Side-chain replacements in a nanobody against SdhE

The target is the bacterial FAD assembly factor SdhE: MPQPETSERRKRLLHRSRYRGCLEADILLGRFAAAHLPAFDDRLLDQFEALLEEPDVDILAWVTGRLPVPARHDNDVMHLLRRFRPAG

The starting nanobody (VHH) is: QVQLQESGGGLVQAGDSLRLSCAASGRTISDLAVGWFRQAPGKEREFVAASVYLNLYADSVKGRFTISRNNAKNTVYLQMNSLKPEDTAVYYCVAADEDYYYSIFSVDGDAYWGQGTQVTVSS

Backbone model:
């Protein structure tokens, strides 16, 4: 019934999103994670975690449309990420 | 300028079902992200459910609650099944511009809020 692993999982994923070592990816993925992770269930967390395993240059290319999204990431998280337009 | 009016709250027993409604005016809900929060006595408001292009649920309600819309009636619903005493709370309808859909995932977001409707689940 209690889900401390999910809360700690969200904290770890937020950290992984903010501190990737690429400024553009840190800002995009960090802001996305902060806004979305509280509402994600395990399925969406799995999708996001899998995306974070990819190189930043690939993630950015998929999000901007410079390269087509591969089938393994053609999912709800990618759809939300490509729609994500925080001010500034 | 979105006004949200919740209804359908009440006193029920554990295991019962209840459906909340949220009538919107000022804008059509088809252009909005919509959702529900709740606040139990002595606790902070917490996310319950959202309808953006997909439906999202807090872990504590997943499988029991279903968010839906009727665009023709400009109304958002929360179907609550298998209610438990810990579901006792004031339930708030929320809405945000589609461009800022993520605003409805937290209390700090720039969203429109209803006045709330009380749900009390007795054991």
């Amino acid at each position: 019934m209690p889900q401390p692993e999910t809360s700690e999982r969200r904290k770890r994923l937020l950290h992984r999103s903010r501190y990737r070592g690429c400024l553009e990816a840190d800002i995009l993925l960090g802001r996305f994670a902060a806004a979305h992770l509280p509402a994600f269930d395990d399925r969406l967390l799995d999708q996001f975690e899998a995306l974070l395993e990819e190189p930043d240059v690939d993630i950015l290319a998929w999000v901007t449309g410079r390269l087509p999204v591969p089938a393994r990431h053609d999912n709800d998280v990618m759809h939300l990420l490509r729609r994500f337009r925080p001010a500034g | 300028q979105v006004q949200l009016q919740e209804s359908g709250g009440g006193l029920v027993q554990a295991g019962d079902s209840l459906r909340l409604s949220c009538a919107a005016s000022g804008r059509t809900i088809s252009d909005l992200a919509v959702g529900w929060f709740r606040q139990a006595p002595g606790k902070e408001r917490e996310f319950v459910a959202a309808s953006v292009y997909l439906n999202l649920y807090a872990d504590s309600v997943k499988g029991r609650f279903t968010i839906s819309r009727n665009n023709a009636k400009n109304t958002v619903y929360l179907q609550m099944n298998s209610l438990k005493p810990e579901d006792t709370a004031v339930y708030y309808c929320v809405a945000a511009d589609e461009d800022y859909y993520y605003s409805i995932f937290s209390v700090d977001g720039d969203a429109y809020w209803g006045q709330g409707t009380q749900v009390t689940v007795s054991s």

Numbering runs sequentially along each chain, without an antibody scheme. All structures are computed, and each outcome reflects how a prediction model rates the interface, with nothing measured at the bench.

The site is largely helical. Nanobody CDR2 residues Y53 and L54 rest on target D76 and L80, while CDR3 residues Y101, Y102 and F105 cover target A35, H36, A39, L80, R83 and F84. Binder D59, K62 and E98 form salt bridges with target R10, D41 and R83, respectively. Every replacement is in the nanobody, and each mutant is built from and compared with the best design so far, the incumbent.

Y102F, in CDR3, is far inferior by the score. The tyrosine lies against target A35 and F84, and with phenylalanine the model cannot place the nanobody reliably. Only the hydroxyl is removed, which suggests that it matters, although the starting contacts show no hydrogen bond to explain why.

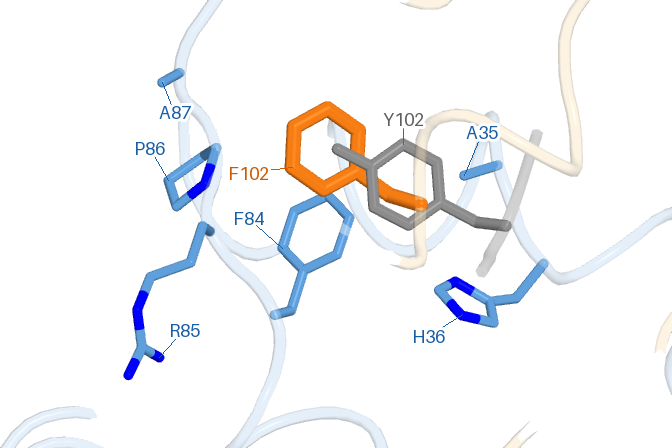
Y102F beside target A35, H36, F84 and R85, with the old side chain gray, the new one orange and the target residues blue. Dashes in these pictures mark polar contacts in a single prediction; only those that persist from model to model count as bonds in the text.

S106T, also in CDR3, is predicted to be harmless but no help, so the incumbent stays. Serine has no consistent partner on the target, and threonine, a methyl group larger, only grazes target A34 and A35.

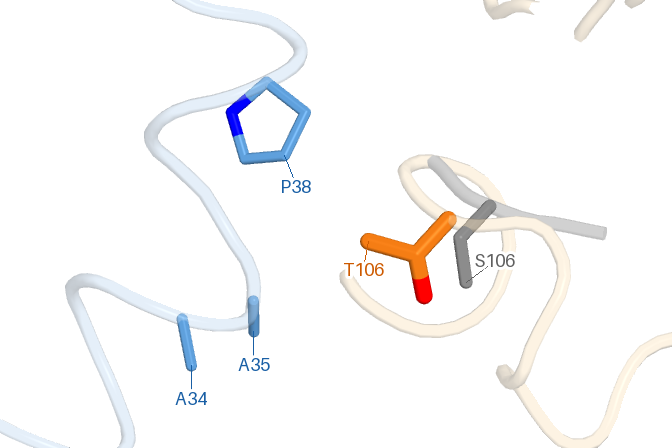
S106T near target A34, A35 and P38.

With I104V in CDR3, the modelled interaction gets stronger, and this mutant becomes the incumbent. Neither residue makes steady contact with SdhE, but binder F105 and S106 both gain packing against target A35. Trimming a methyl group may let the loop settle closer to that helix.

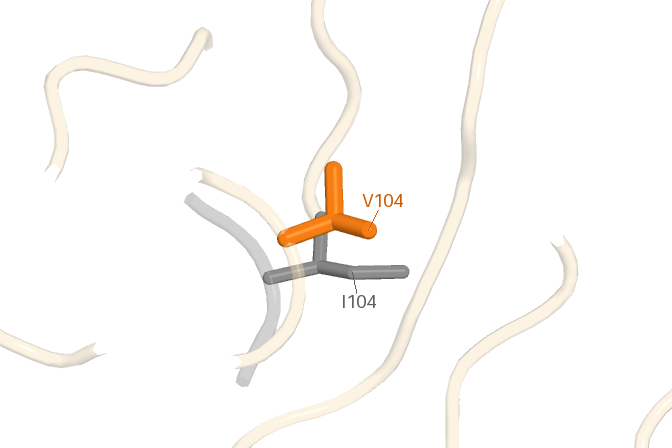
I104V, with no target residue near enough to draw.

Y53F in CDR2 plus Y101I in CDR3 is expected to reduce affinity sharply. Binder Y53 hydrogen-bonds to target D76 and rests against D76, H79 and L80. Binder Y101 lies among target H36, L80 and R83, hydrogen-bonding to H36 and the L80 backbone. The mutant gives up both hydroxyls and one ring and has no dependable pose, but this pairing cannot apportion the blame.

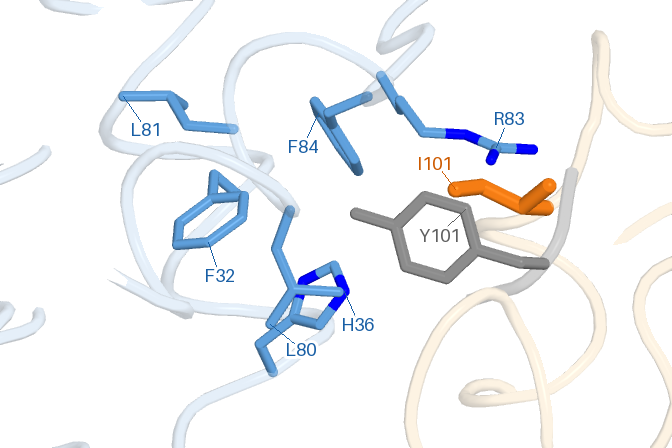
Y101I among target F32, H36, L80, R83 and F84.

S103Y, in CDR3, is inferior by the score. Neither side chain holds a contact with the target, yet binder S106 loses its packing on target A35. The bulky ring may disturb the way this version of the loop sits.

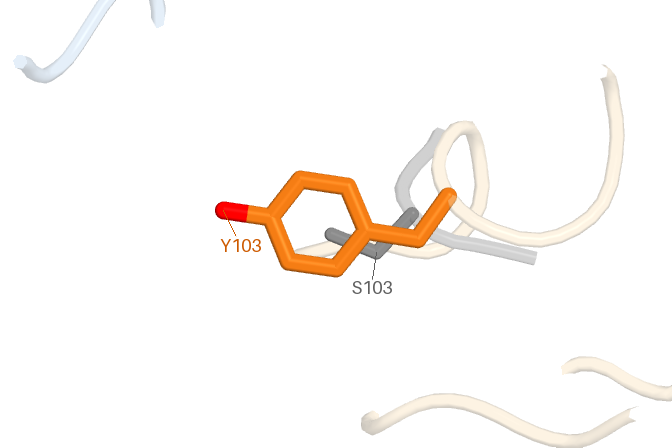
S103Y, with no target residue within drawing range.

Combining Y53S and L56W in CDR2 makes the modelled interaction much weaker. No convincing complex emerges. Serine removes the ring that covers target H79 and L80, while tryptophan adds considerable bulk where leucine meets target A39. A cavity, a clash or both could be responsible.

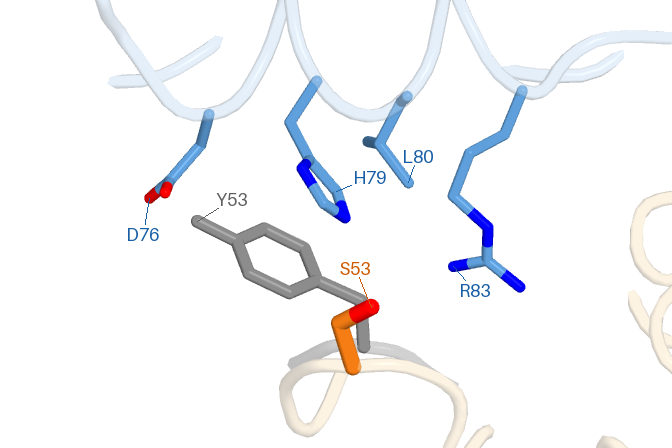
Y53S laid onto the earlier pose, with target D76, H79, L80 and R83.

The CDR3 pair Y101A and F105Y is predicted to be very harmful. Alanine cannot supply the packing or hydrogen bonds of binder Y101 around target H36 and L80. The other replacement adds a hydroxyl to a ring lying on target A35, H36 and A39, where a polar tip might fit poorly. The placement becomes uncertain, and the two effects cannot be separated.

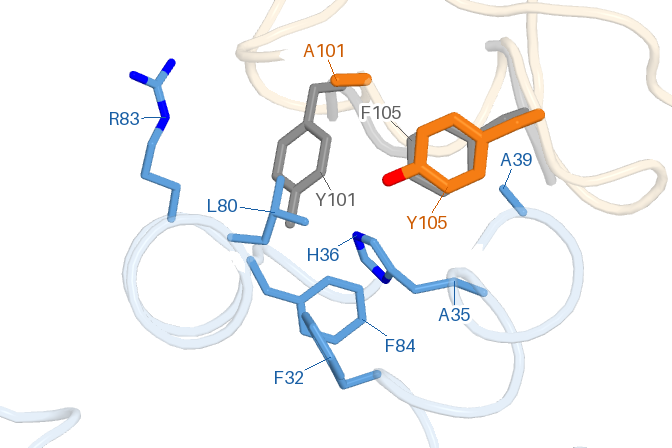
Y101A and F105Y with target A35, H36, A39, L80 and R83.

Y53F with E98D in CDR3 comes out about level by the score and is not kept. Phenylalanine loses the hydrogen bond to target D76 but retains the packing on D76, H79 and L80. Aspartate forms a salt bridge with target R83, which the incumbent's glutamate only brushes. Either the hydroxyl is dispensable or the bridge offsets its loss. The result also makes Y101I the likelier culprit in the earlier Y53F pairing.

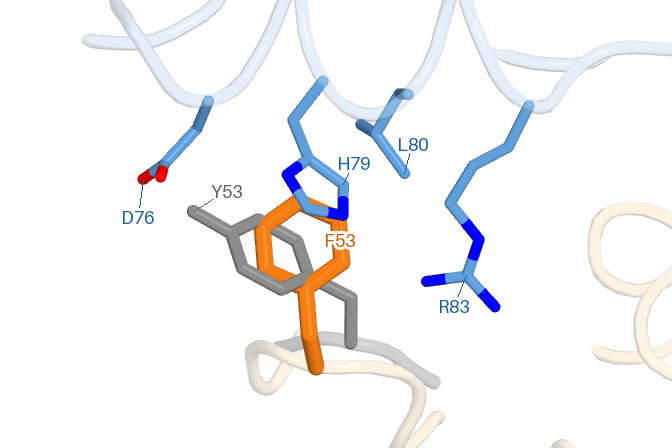
Y53F against target D76, H79, L80 and R83.

S106T, now on the I104V background, is expected to reduce affinity. Serine and threonine both sit against target A35, so the contacts do not explain the difference. Perhaps a branched side chain is tolerated while this position stands clear of the target and becomes awkward once it touches.

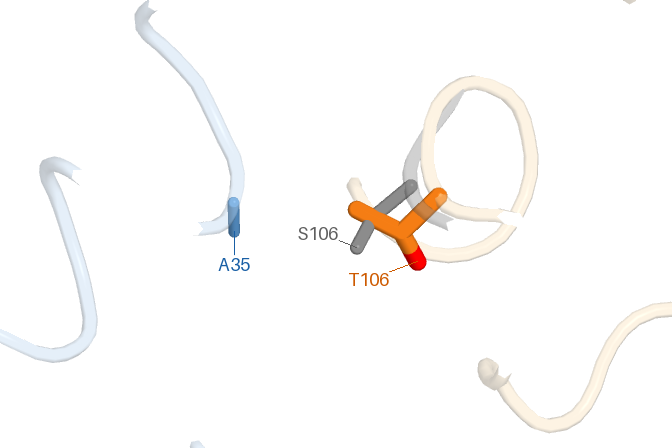
S106T next to target A35.

Y101H together with F105M is far inferior by the score. The model finds no trustworthy arrangement. Histidine is aromatic and can hydrogen-bond, but it may be too short to link target H36 and the L80 backbone as tyrosine does. Methionine also puts a flexible chain in place of the ring on target A35, H36 and A39, so either replacement could contribute.

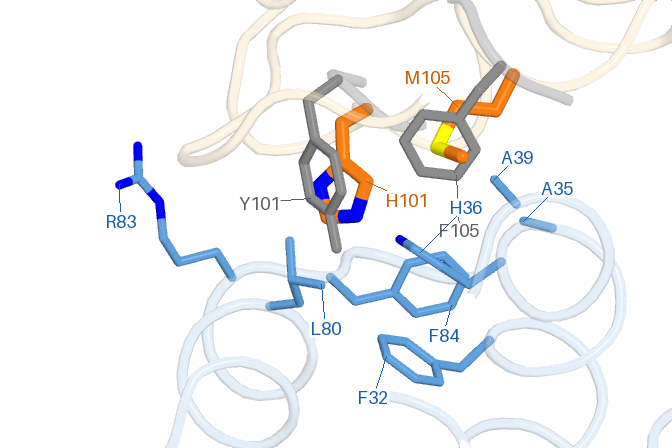
Y101H and F105M with target A35, H36, A39, L80 and R83.

V52G, in CDR2, greatly weakens the modelled interaction. Valine has no steady target contact, yet without it the pose is unreliable. A plausible reason is structural: glycine removes side-chain support and frees the backbone right beside binder Y53 and L54.

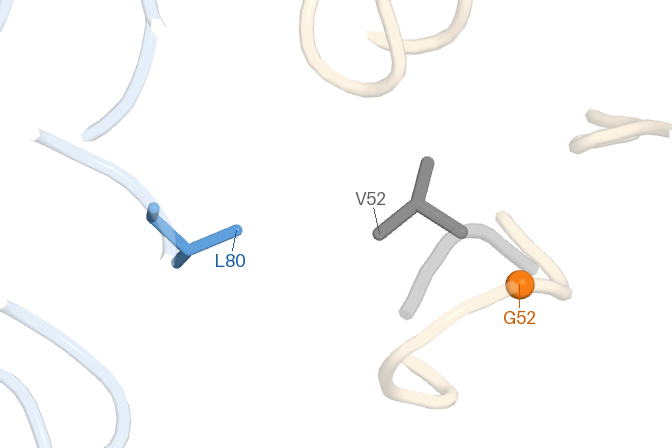
V52G near target L80.

S103Y combined with F105L is superior by the score and becomes the incumbent, with I104V retained. The new tyrosine just reaches target G88. Leucine keeps the packing on target H36 but gives up A35 and A39, and binder S106 eases away from A35. In this design, binder Y102 lies on target F84 and R85 and hydrogen-bonds to the backbone of R85 and G88, so the loop may now fit the target's C-terminal tail better. S103Y alone is predicted to be harmful and F105L is not tested alone, so the gain could come from the leucine or from the combination.

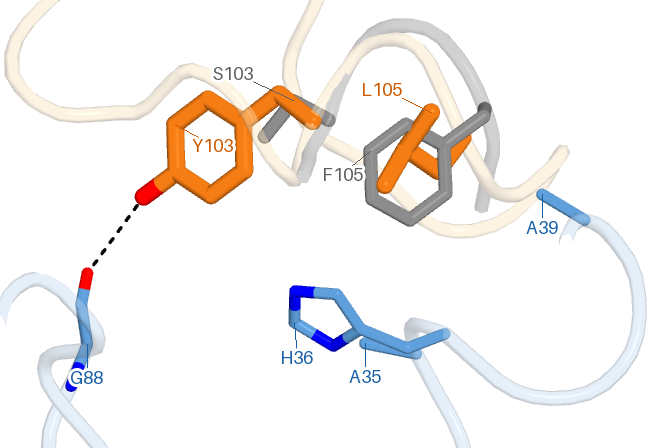
S103Y and F105L with target A35, H36, A39 and G88.

Y101F plus S106G is predicted to be severely harmful. Phenylalanine keeps the ring but has no hydroxyl to offer target H36 or the L80 backbone, and the complex is no longer well defined. Lost hydrogen bonding is a reasonable explanation, though glycine could also loosen the loop where serine skims target A35.

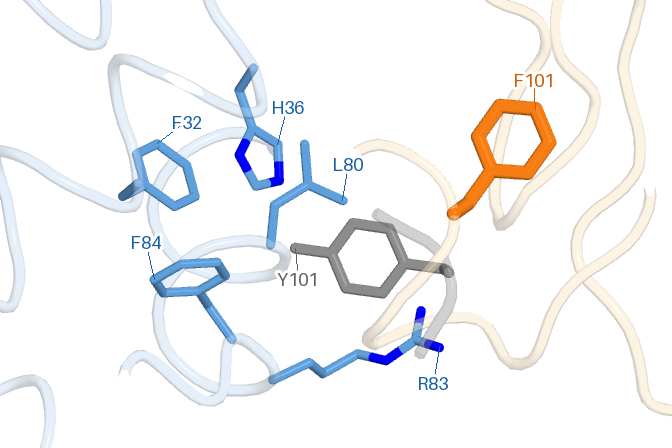
Y101F laid onto the earlier pose, with target F32, H36, L80, R83 and F84.

With Y102I, the modelled interaction gets far weaker. Isoleucine still touches target F84, but the packing on R85 and the hydrogen bonds to the R85 and G88 backbone disappear. Binder L105 also loses its hold on target H36. Hydrophobic contact with F84 seems insufficient here.

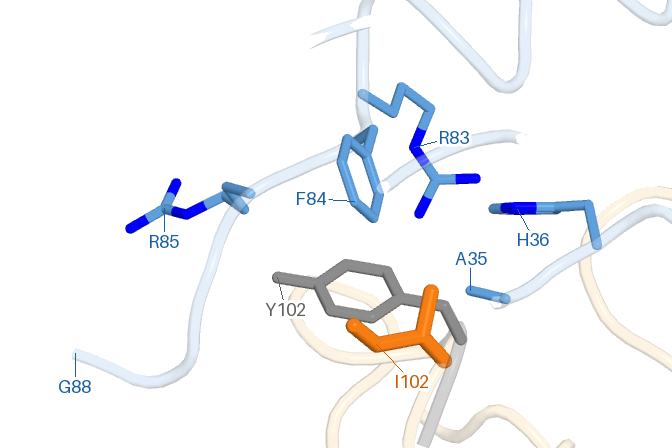
Y102I beside target H36, F84, R85 and G88.

Y53F paired with S106L is expected to reduce affinity greatly. The first replacement removes the hydrogen bond to target D76, and the second puts a large side chain close to target A35. No reliable pose results. Since Y53F is tolerated alongside E98D, crowding by leucine is a fair suspicion, but the background differs and nothing isolates it.

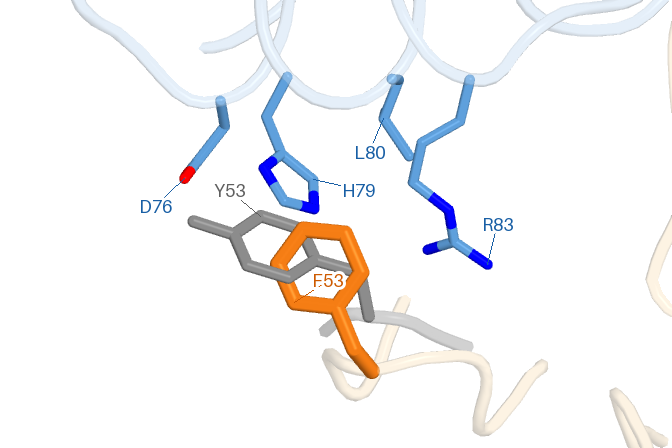
Y53F laid onto the earlier pose, with target D76, H79, L80 and R83.

By the score, Y102P is far inferior to the incumbent. Proline lacks the tyrosine's reach toward target F84, R85 and G88, and it restricts the CDR3 backbone as well. Either feature could explain why the model fails to settle on a complex.

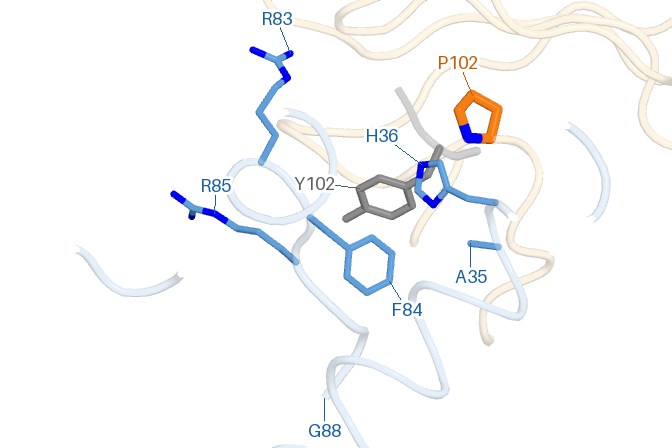
Y102P near target H36, F84, R85 and G88.

L105S is predicted to do substantial harm. Leucine leans on target H36, and small, polar serine probably cannot cover that ring. The nanobody's placement becomes doubtful, which suggests that this position needs some nonpolar bulk.

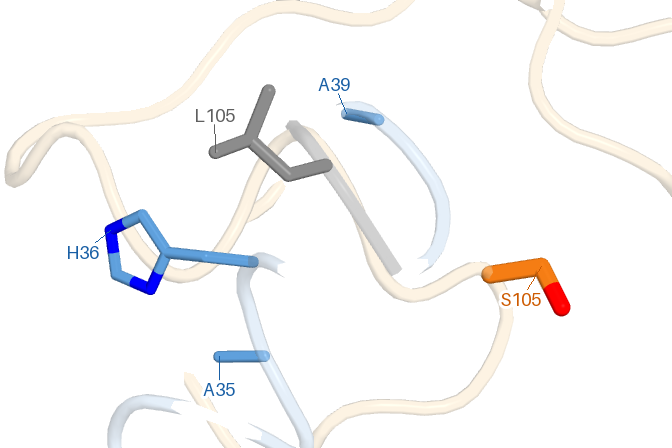
L105S laid onto the earlier pose, with target A35, H36 and A39.

Y102G leaves the modelled interaction much weaker. Glycine makes no lasting contact, and the nanobody shifts: binder L56 comes off target A39, and framework K62 loses its packing and salt bridge with target D41. Such distant losses suggest that the tyrosine's grip on the tail helps orient the whole binder.

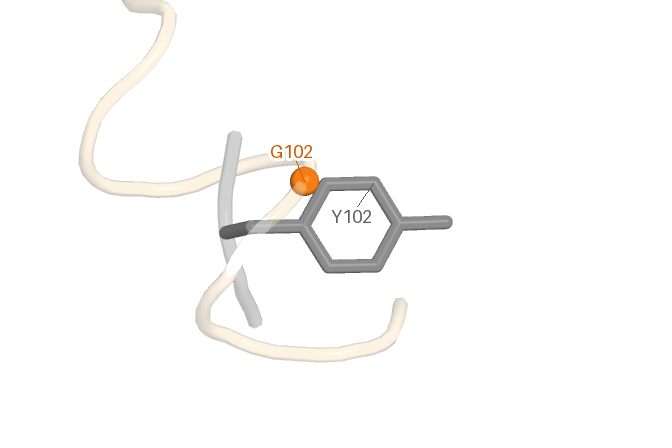
Y102G with the old binder laid onto the new pose and no target residue close enough to draw.

D59K, in CDR2, leaves predicted affinity about unchanged and is not adopted. Aspartate has a salt bridge with target R10, packing on P2 and a main-chain hydrogen bond with M1, whereas lysine only grazes target T6 and D42. Elsewhere, binder Y102 gains packing on target H36 and binder L105 on target A39, while binder L56 and K62 lose theirs on target A39 and D41. Either these shifts balance out or the N-terminal contacts contribute little.

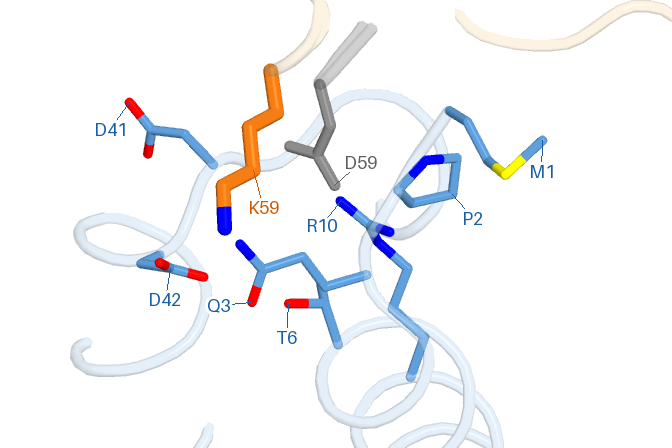
D59K among target M1, P2, T6, R10 and D42.

The best design overall carries S103Y, I104V and F105L. It is far superior to the start by the score, and its interface is predicted with confidence. Its sequence is: QVQLQESGGGLVQAGDSLRLSCAASGRTISDLAVGWFRQAPGKEREFVAASVYLNLYADSVKGRFTISRNNAKNTVYLQMNSLKPEDTAVYYCVAADEDYYYYVLSVDGDAYWGQGTQVTVSS

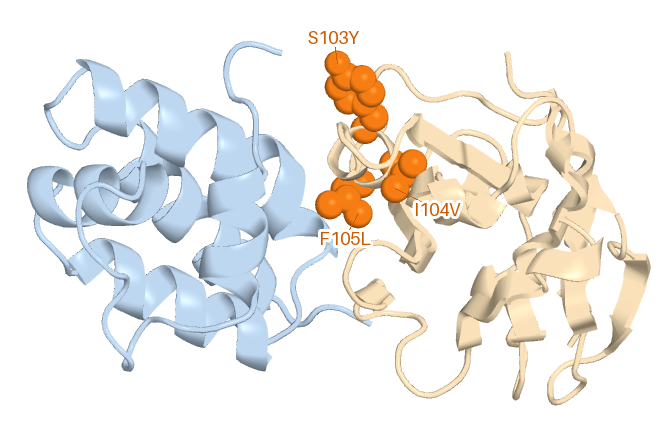
The final complex, with SdhE pale blue, the nanobody pale orange and the side chains that differ from the start as orange spheres.

For this face of SdhE, the predictions favor tyrosines at binder positions 101 and 102. The case for Y102, which engages target F84 and the tail backbone, is direct: phenylalanine, isoleucine, proline and glycine each fare far worse. Y101 links target H36 and L80, and every mutant lacking it does badly, although each carries a second replacement. Binder position 53 appears to need an aromatic ring over target D76, H79 and L80, with its hydroxyl less clearly required. Position 105 suits a sizeable nonpolar side chain against target H36, with leucine alongside Y103 the best combination seen.

Around these anchors, the predictions favor valine at binder positions 52 and 104, presumably for loop shape, and serine at 106 once it lies near target A35. The charge at binder position 59 looks negotiable. They argue against stripping the CDR3 tyrosines of their rings or hydroxyls, placing glycine at 52 or serine at 105, and assuming that a residue without target contacts is free to change.